An exposed methionine with acidic residues for company is the most distinctive feature of this site. It belongs to an Hpt domain-containing protein from an unclassified Lachnospiraceae bacterium, and the sequence used here may be one domain of it.

Target sequence: MTLREFYDKNGSLDSMMATIPSEAAILRLLGMLTKDETLEELKNAVEANDAPLAFRAAHTLKGTLMNLQITGVQKKASDVTEALRNASSVDEAAMLLPILEEDYHDMMEDLKELLASSAS

The methionine is M95. Around it on the target's helices lie the acids D91 and E92, the greasy residues A94, L96, P98 and I99, and, further out, E47, D79, E102, D103 and D106. The binder is a nanobody, numbered sequentially along its chain rather than by an antibody scheme.

Starting binder sequence: QVQLVESGGGLVQAGGSLRLSCGASGTIISSLNMGWYRQASGKQRELVASIVKDGSIRYADSVKGRFTISRDNAKNTVYLQMNSLKPEDTAVYYCKALEQLPAGIRFYWGQGTQVTVSS

In the starting model, the binder's N33, V52 and K53 meet target D91, L98 rests against A94 and M95, and I105 lies against V46 and E47. The framework adds Y37 on M95 and I99, and R45 paired with E102. Structures and verdicts on binding alike are computed here; none is a measurement. Each mutant is built on the parent sequence, meaning the best design so far, and a mutant predicted to bind better becomes the new parent.

True or false: N33D/G35S/L98I/G104L makes the nanobody a weaker binder of the target? In the parent sequence, N33 (CDR1) hydrogen-bonds to target D91 and also touches M95, G35 grazes M95, L98 (CDR3) packs against A94 and M95, and G104 grazes E47. True: it is predicted to become much weaker, and the parent stays. The model finds no trustworthy placement for this mutant, so there are no new contacts to read. One likely contributor is D33, which sets a negative charge facing the negative D91, but four substitutions arrive together and none can be singled out.

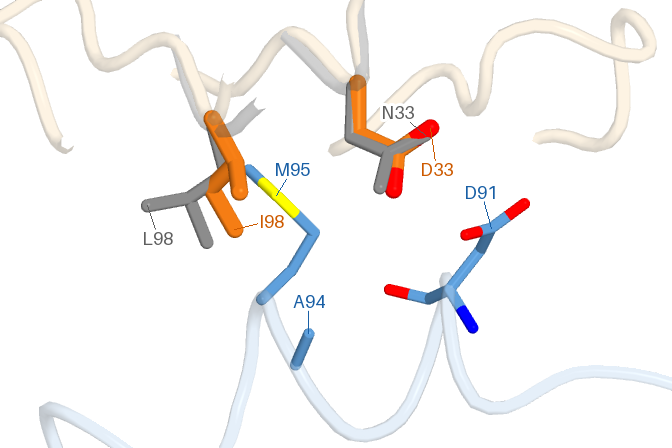
N33D and L98I laid onto the earlier design's pose, old side chains gray and new ones orange, with target D91, A94 and M95 in blue. These views use one predicted model apiece and draw its polar contacts as dashes; the discussion ignores those that don't recur across predictions.

Will K53A/R58Q/L98N let the binder engage the target more strongly? K53 (CDR2) forms a salt bridge with target D91, R58 (CDR2) lies against L96, and L98 packs on A94 and M95. No, far less strongly, by prediction, and the parent is kept. Again the model commits to no binding pose. Two positive charges disappear from a binder facing an acidic surface, which probably hurts, though the shared blame can't be divided.

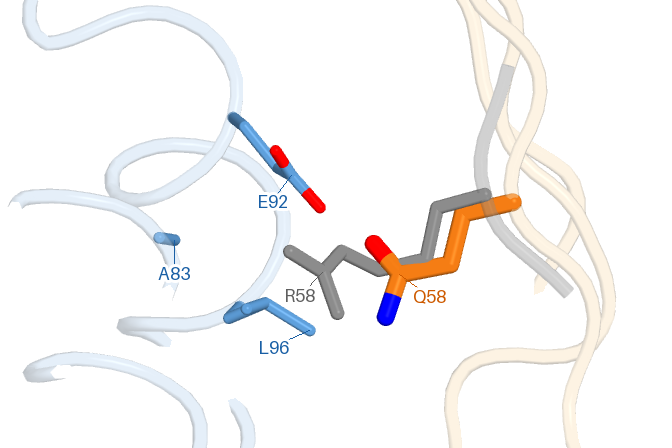
R58Q in close-up, with target residues A83, E92 and L96.

What does V52K do to the interaction with the target? V52 (CDR2) packs against target D91 and E92. The substitution is expected to loosen the interaction severely, so the parent is unchanged. With no reliable pose, the contacts can't say why. On charge alone, a lysine beside two acids ought to be welcome, so this is a useful warning: an opposite charge is not enough. Here only one residue changes, so the loss does belong to it.

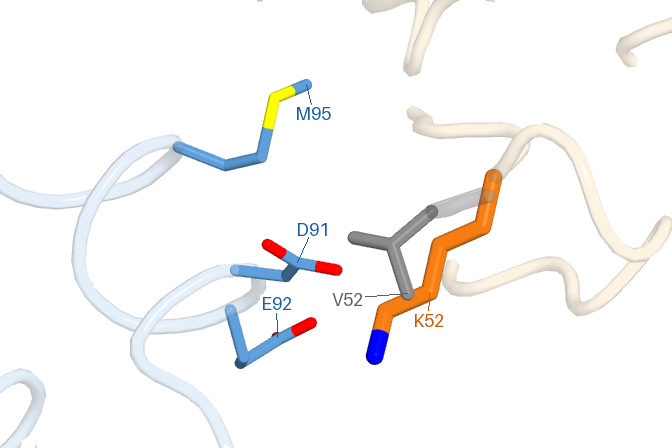
V52K in close-up, with target residues D91, E92 and M95.

Could S50Y cost the binder some of its grip on the target? S50 (CDR2) is a small residue resting on target M95. No, the predicted grip tightens, and S50Y is carried into the new parent sequence. Y50 hydrogen-bonds to E92 and packs on E92, M95 and L96. Some contacts elsewhere are given up: Y37 with M95, L47 with L96, and the backbone hydrogen bond from I105 to E47. The gain probably comes from a large aromatic side chain that also carries a polar hydroxyl, suited to a site both greasy and acidic.

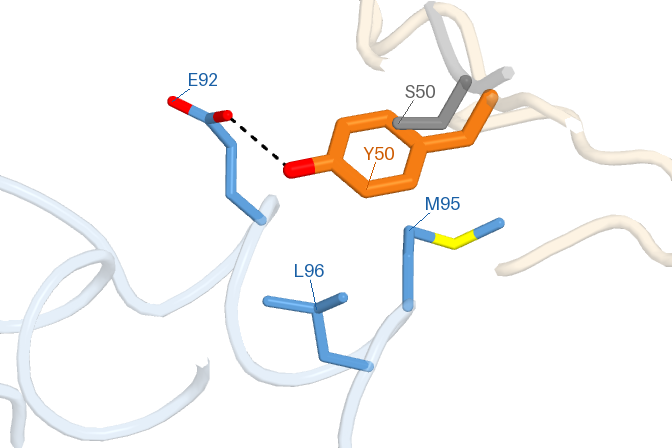
S50Y in close-up, with target residues E92, M95 and L96.

Is the N33F/R58K/G104S mutant predicted to bind the target more weakly than the parent sequence, or more strongly? N33 still hydrogen-bonds to target D91 and touches M95. R58 now makes a salt bridge with D79 as well as packing on L96, and G104 grazes E47. Weaker, most likely, and by a wide margin; the parent stands. No dependable pose emerges. Phenylalanine's side chain cannot replace asparagine's hydrogen bond to D91, a plausible part of the loss, but the three substitutions are not separated.

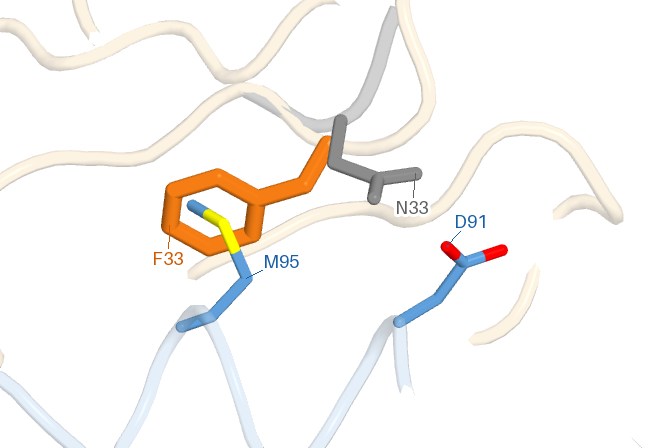
N33F laid onto the earlier design's pose, with target residues D91 and M95.

What is the net effect on binding when the parent sequence is altered to G104A? G104 (CDR3) only grazes target E47. No net effect is predicted, and the parent is retained. A104 has no steady contact with the target. Alanine adds just a methyl group, so a small change at the margin of the interface is a reasonable explanation.

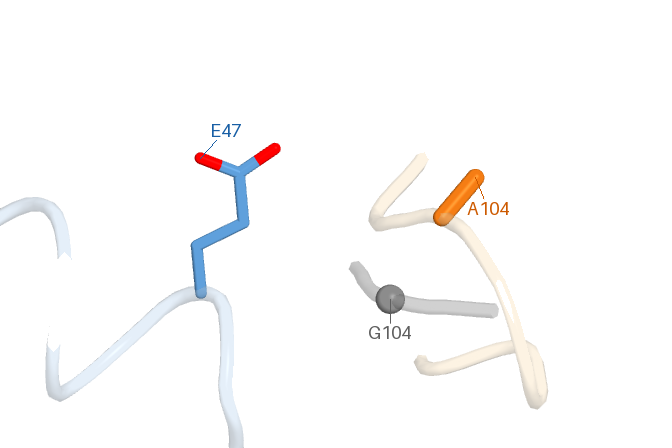
G104A in close-up, with target residue E47.

True or false: Y50F/V52I/S56P/G104S makes the nanobody a weaker binder? Y50 hydrogen-bonds to target E92 and packs on E92, M95 and L96; V52 packs on D91 and E92; S56 (CDR2) and G104 graze E92 and E47. True, and much weaker, according to the prediction, so the parent remains. F50 keeps the packing but has no hydroxyl with which to hydrogen-bond to E92. The other three new residues touch what the old ones touched. Elsewhere, K53 loses its salt bridge with D91, and R58 loses both its salt bridge with D79 and its packing on L96. Which substitution sets this off is unclear.

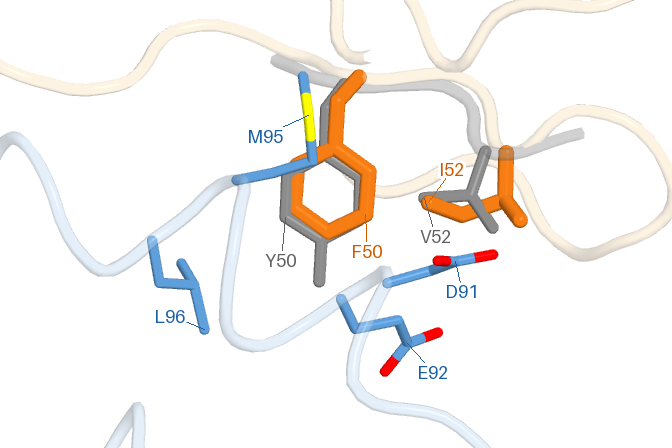
Y50F and V52I in close-up, with target residues D91, E92, M95 and L96.

Will Q100N/I105V/F107H let the binder engage the target more strongly? All three sit in CDR3. Q100 grazes target N49, V90 and D91, I105 packs on V46 and E47, and F107 grazes A94. Yes, more strongly, the model predicts, and all three substitutions join the parent sequence. N100 hydrogen-bonds to N49 and D91, and H107 hydrogen-bonds to E47. V105 has only light contact with V46, E47 and V90, while Y37 regains its packing on M95. The new polar contacts probably outweigh the thinner greasy one, though the three are not tested apart.

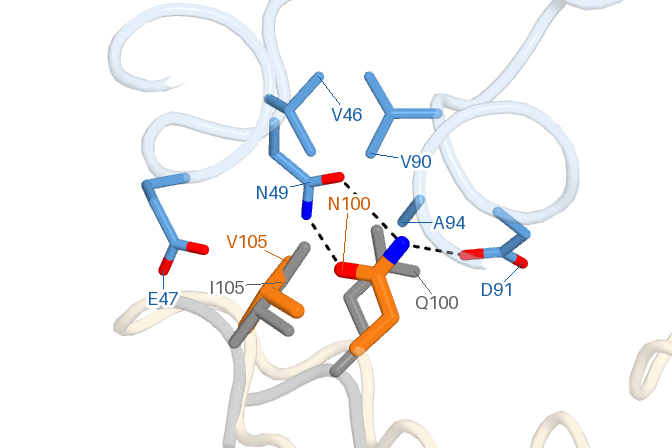
Q100N and I105V in close-up, with target residues V46, E47, N49, V90, D91 and A94.

What does N33L/K96S/N100S/V105L do to the interaction with the target? N33 hydrogen-bonds to target D91 and touches M95, K96 (CDR3) packs on M95, N100 hydrogen-bonds to N49 and D91, and V105 makes light contact. It is predicted to loosen the interaction greatly, and the parent holds its place. L33 still packs on D91 and M95 but without the hydrogen bond, S96 has no steady contact, S100 merely grazes D91, and L105 packs on V46. Around them, R58 trades D79 for E92, L47 gains L96, Y50 loses L96 and V52 loses D91. The lost polar contacts likely matter, but their shares are unknown.

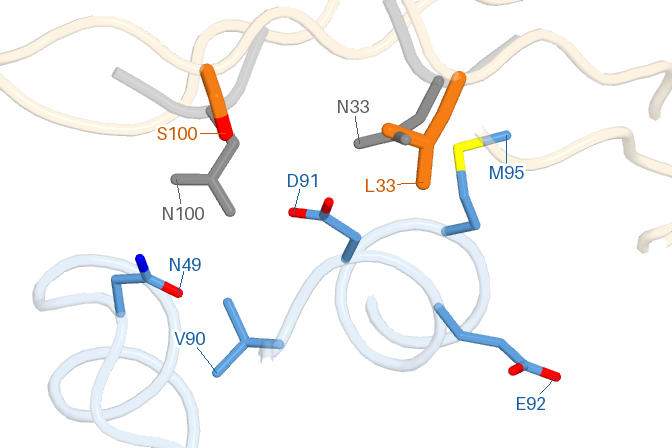
N33L and N100S in close-up, with target residues N49, V90, D91, E92 and M95.

Could I29V/N33S/K53R/L98I cost the binder some of its grip? I29 (CDR1) has no steady target contact. N33 hydrogen-bonds to target D91 and touches M95, K53 in this parent only grazes D91, and L98 packs on A94 and M95. No, the grip is predicted to tighten, and all four substitutions are carried forward. V29 remains out of contact and S33 makes only light contact with D91 and M95. R53 forms a salt bridge with D91, and I98 packs on D91 as well as A94 and M95. The firm pairing of opposite charges at R53 is a likely source of the gain, though not a proven one.

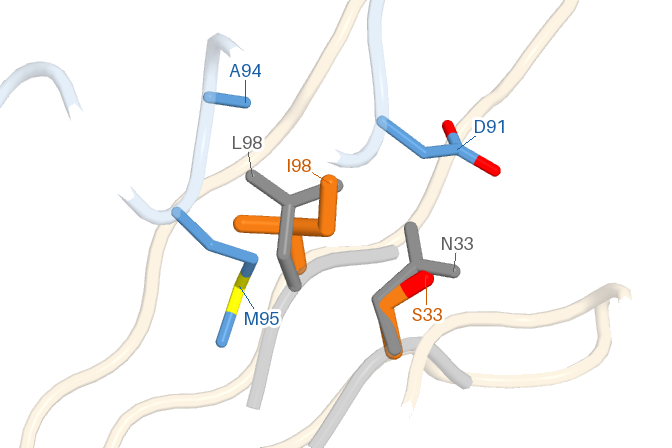
L98I and N33S in close-up, with target residues D91, A94 and M95.

Is the Y50S/N100A/A103R/V105L mutant predicted to bind the target more weakly than the parent sequence, or more strongly? Y50 hydrogen-bonds to target E92 and packs on E92, M95 and L96; N100 hydrogen-bonds to N49 and D91; A103 (CDR3) touches nothing steadily; V105 shares a backbone-to-backbone hydrogen bond with E47. Probably neither: the two are predicted to be roughly equal, and the parent is kept. That is surprising. S50 packs only on M95, A100 and R103 have no steady contact, and I98 loses D91. In return, L105 packs on V46 and E47, and L47 packs on L96. Leucine's larger greasy side chain may compensate in part, but the contacts don't fully explain the tie.

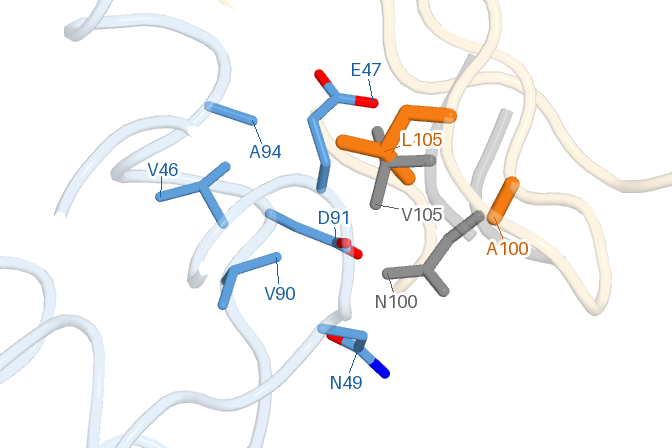
V105L and N100A in close-up, with target residues V46, E47, N49, V90, D91 and A94.

What is the net effect when the parent sequence takes on S33A/V52I/R58H/N100H? S33 grazes target D91 and M95, V52 packs on D91 and E92, R58 packs on L96, and N100 hydrogen-bonds to N49 and D91. A net loss in binding is predicted, so the parent stays. A33 packs on D91, I52 matches the valine's contacts, H58 has no steady contact, and H100 keeps D91 but not N49. K96 gains a hydrogen bond to the backbone of A94, while Y50 loses L96 and I98 loses D91. Histidine is shorter than arginine, which may be why position 58 no longer reaches L96.

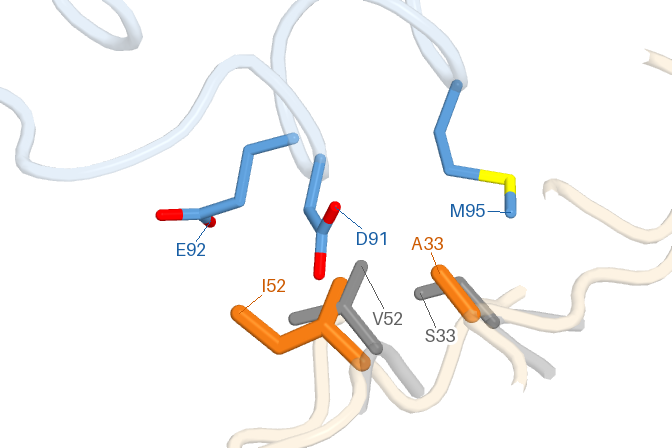
V52I and S33A in close-up, with target residues D91, E92 and M95.

True or false: S56Y/K96W/L101Q makes the nanobody a weaker binder? S56 grazes target E92, K96 packs on M95 and P98, and L101 (CDR3) grazes N49. True, much weaker by prediction, and the parent is unchanged. Locally little looks wrong: Y56 packs on E92, W96 still packs on M95 and P98, and the backbone of Q101 hydrogen-bonds to N49. The losses lie elsewhere, as Y37 leaves M95, R45 leaves I99 and R58 leaves L96. Two bulky aromatics may be disturbing their surroundings, but this is only a guess.

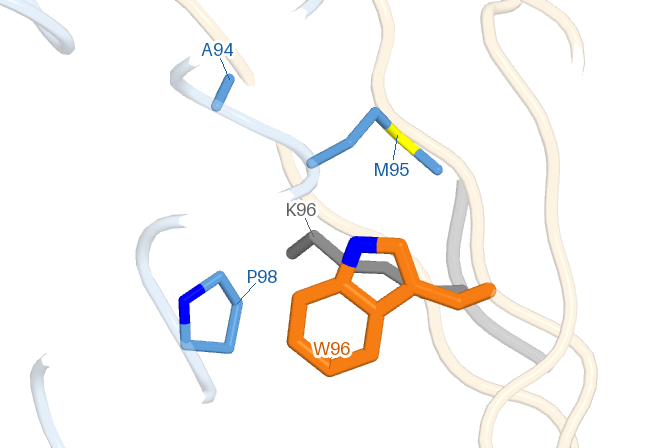
K96W in close-up, with target residues A94, M95 and P98.

Will G35S/R53V/S56I/L101K let the binder engage the target more strongly? G35 grazes target M95, R53 forms a salt bridge with D91, S56 grazes E92 and L101 grazes N49. No, far less strongly, the model says, and the parent carries on. It offers no pose worth trusting. Valine has no charge to pair with D91, a probable factor among four.

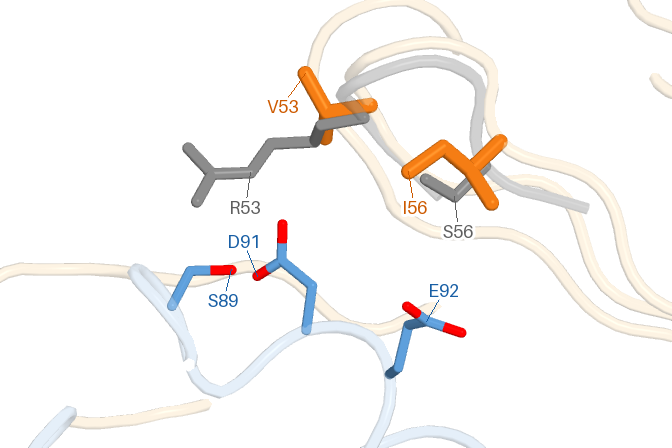
R53V and S56I laid onto the earlier design's pose, with target residues S89, D91 and E92.

What does S56E/R58F/L101A do to the interaction with the target? S56 grazes target E92, R58 packs on L96 and L101 grazes N49. It is expected to loosen the interaction drastically, leaving the parent in place. The binder has no settled position in the model. E56 adds a negative charge near E92 while F58 removes a positive one, and both run against an acidic surface.

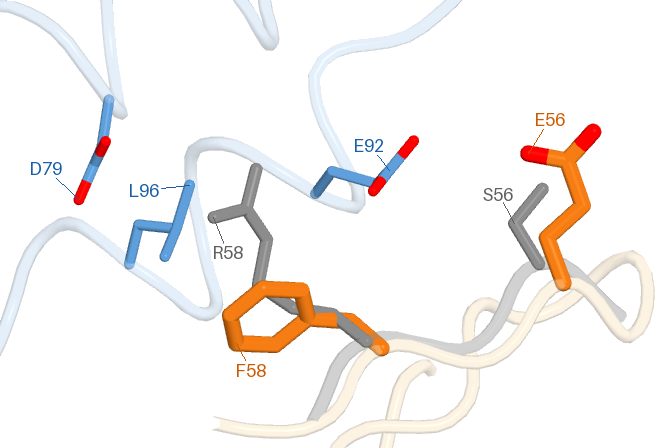
R58F and S56E laid onto the earlier design's pose, with target residues D79, E92 and L96.

Could R53H/R58Y/K96M/V105L cost the binder some of its grip? R53 forms a salt bridge with target D91, R58 packs on L96, K96 packs on M95 and P98, and V105 shares a backbone hydrogen bond with E47. Yes, the predicted grip loosens badly, and the parent survives. H53 and S33 hydrogen-bond to D91, and L105 keeps the E47 bond while packing on N49 and V90. But Y58 has no steady contact, M96 keeps only M95, Y37 loses M95 and I98 loses D91. Replacing three basic residues probably weakens the attraction to the acids.

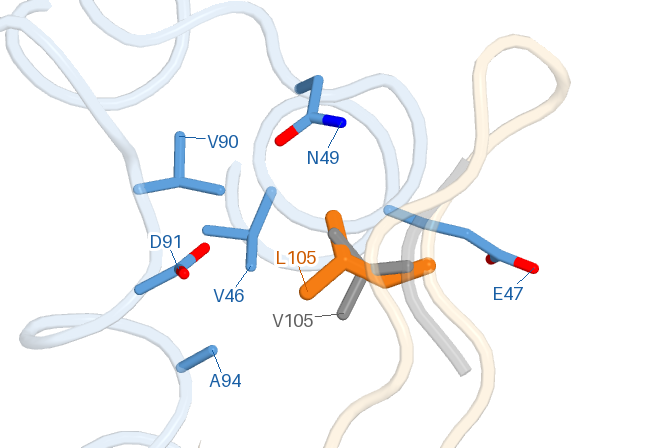
V105L in close-up, with target residues V46, E47, N49, V90, D91 and A94.

Is the G35Y/Y50F/K96R mutant predicted to be a weaker binder than the parent sequence, or a stronger one? G35 grazes target M95, Y50 hydrogen-bonds to E92 and packs on E92, M95 and L96, and K96 packs on M95 and P98. Weaker, most likely, and by a lot; the parent is kept. No pose can be relied on. Tyrosine is far larger than the glycine it replaces at position 35, so crowding is a fair suspicion, though not an isolated cause.

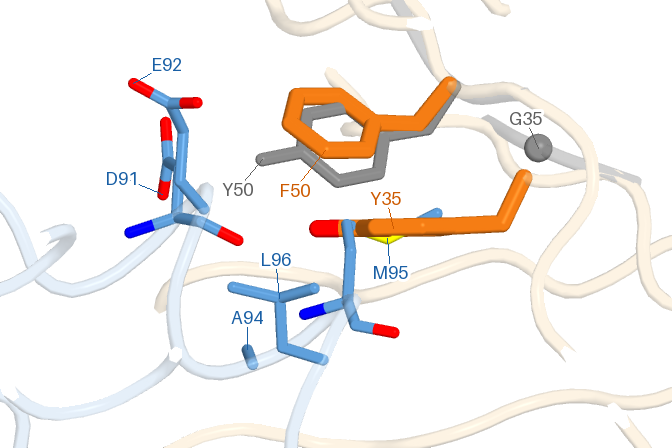
Y50F and G35Y laid onto the earlier design's pose, with target residues D91, E92, A94, M95 and L96.

What is the net effect when the parent sequence is altered by R53H alone? R53 holds target D91 in a salt bridge. A large net loss in binding is predicted, so the parent stays. H53 only grazes D91. S33 now hydrogen-bonds to D91 and packs on it, and K96 hydrogen-bonds to the backbone of A94, yet Y50 loses L96 and V52 loses both D91 and E92. Histidine is smaller and usually uncharged, so it is probably a poor partner for D91. This time the loss belongs to one substitution.

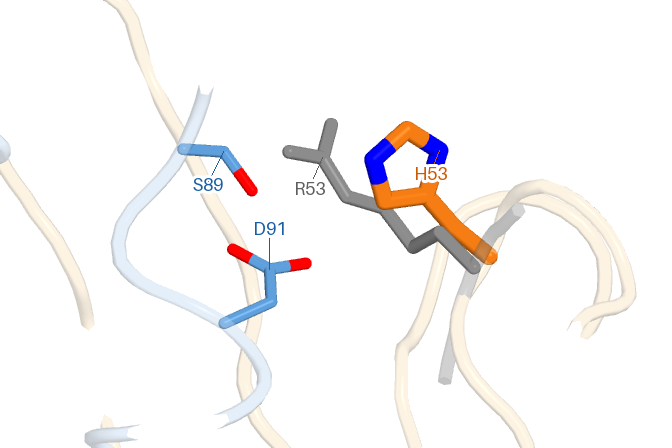
R53H in close-up, with target residues S89 and D91.

The best design overall is therefore the parent sequence carrying I29V/N33S/S50Y/K53R/L98I/Q100N/I105V/F107H, predicted to bind far more strongly than the starting design.

Final binder sequence: QVQLVESGGGLVQAGGSLRLSCGASGTIVSSLSMGWYRQASGKQRELVAYIVRDGSIRYADSVKGRFTISRDNAKNTVYLQMNSLKPEDTAVYYCKAIENLPAGVRHYWGQGTQVTVSS

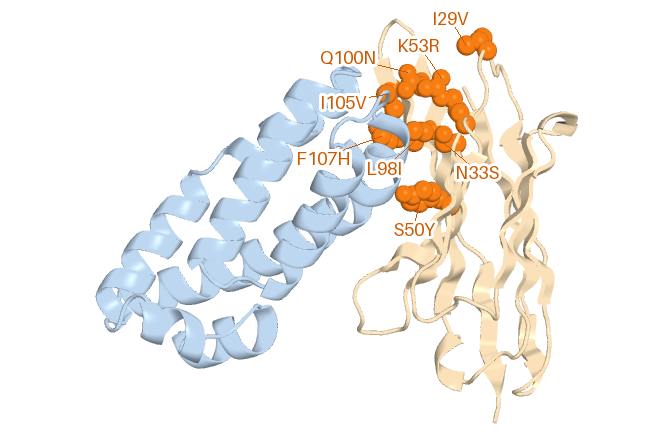
The whole final complex, target pale blue and binder pale orange, with the side chains that differ from the start shown as orange spheres.

What does this target want from a binder? Above all, the predictions favor a firm positive charge opposite D91: arginine at position 53, where histidine alone is costly. Next to it, position 52 favors valine; lysine alone fails there, and isoleucine appears only in losing groups. At position 50, tyrosine helps when it replaces serine alone, packing on M95 and L96 and hydrogen-bonding to E92, yet one later group reverts to serine without a predicted loss, so it is valuable rather than indispensable.

Around M95 and A94, position 98 favors a greasy leucine or isoleucine. Arginine at 58 and lysine at 96 look worth keeping, since every replacement tried, even a swap of one basic residue for the other, falls in a losing group, though never alone. Position 33 seems to favor a small, uncharged polar residue, asparagine or serine. In the rest of CDR3, asparagine at 100 and histidine at 107 offer hydrogen bonds to N49, D91 and E47, but their separate worth is untested. Positions 104 and 105 look more forgiving: alanine at 104 changes nothing, and leucine at 105 appears in one group that holds even.

The framework contributes too, through Y37 on M95 and I99, Q44 on D103 and D106, R45 on E102 and W109 on P98, none of them varied here. What to avoid, with less certainty because the evidence comes from groups, is added negative charge facing the acids, bulk at position 35, and any replacement of serine at 56. A new contact is no guarantee either: several mutants gain one locally and are still predicted to lose overall.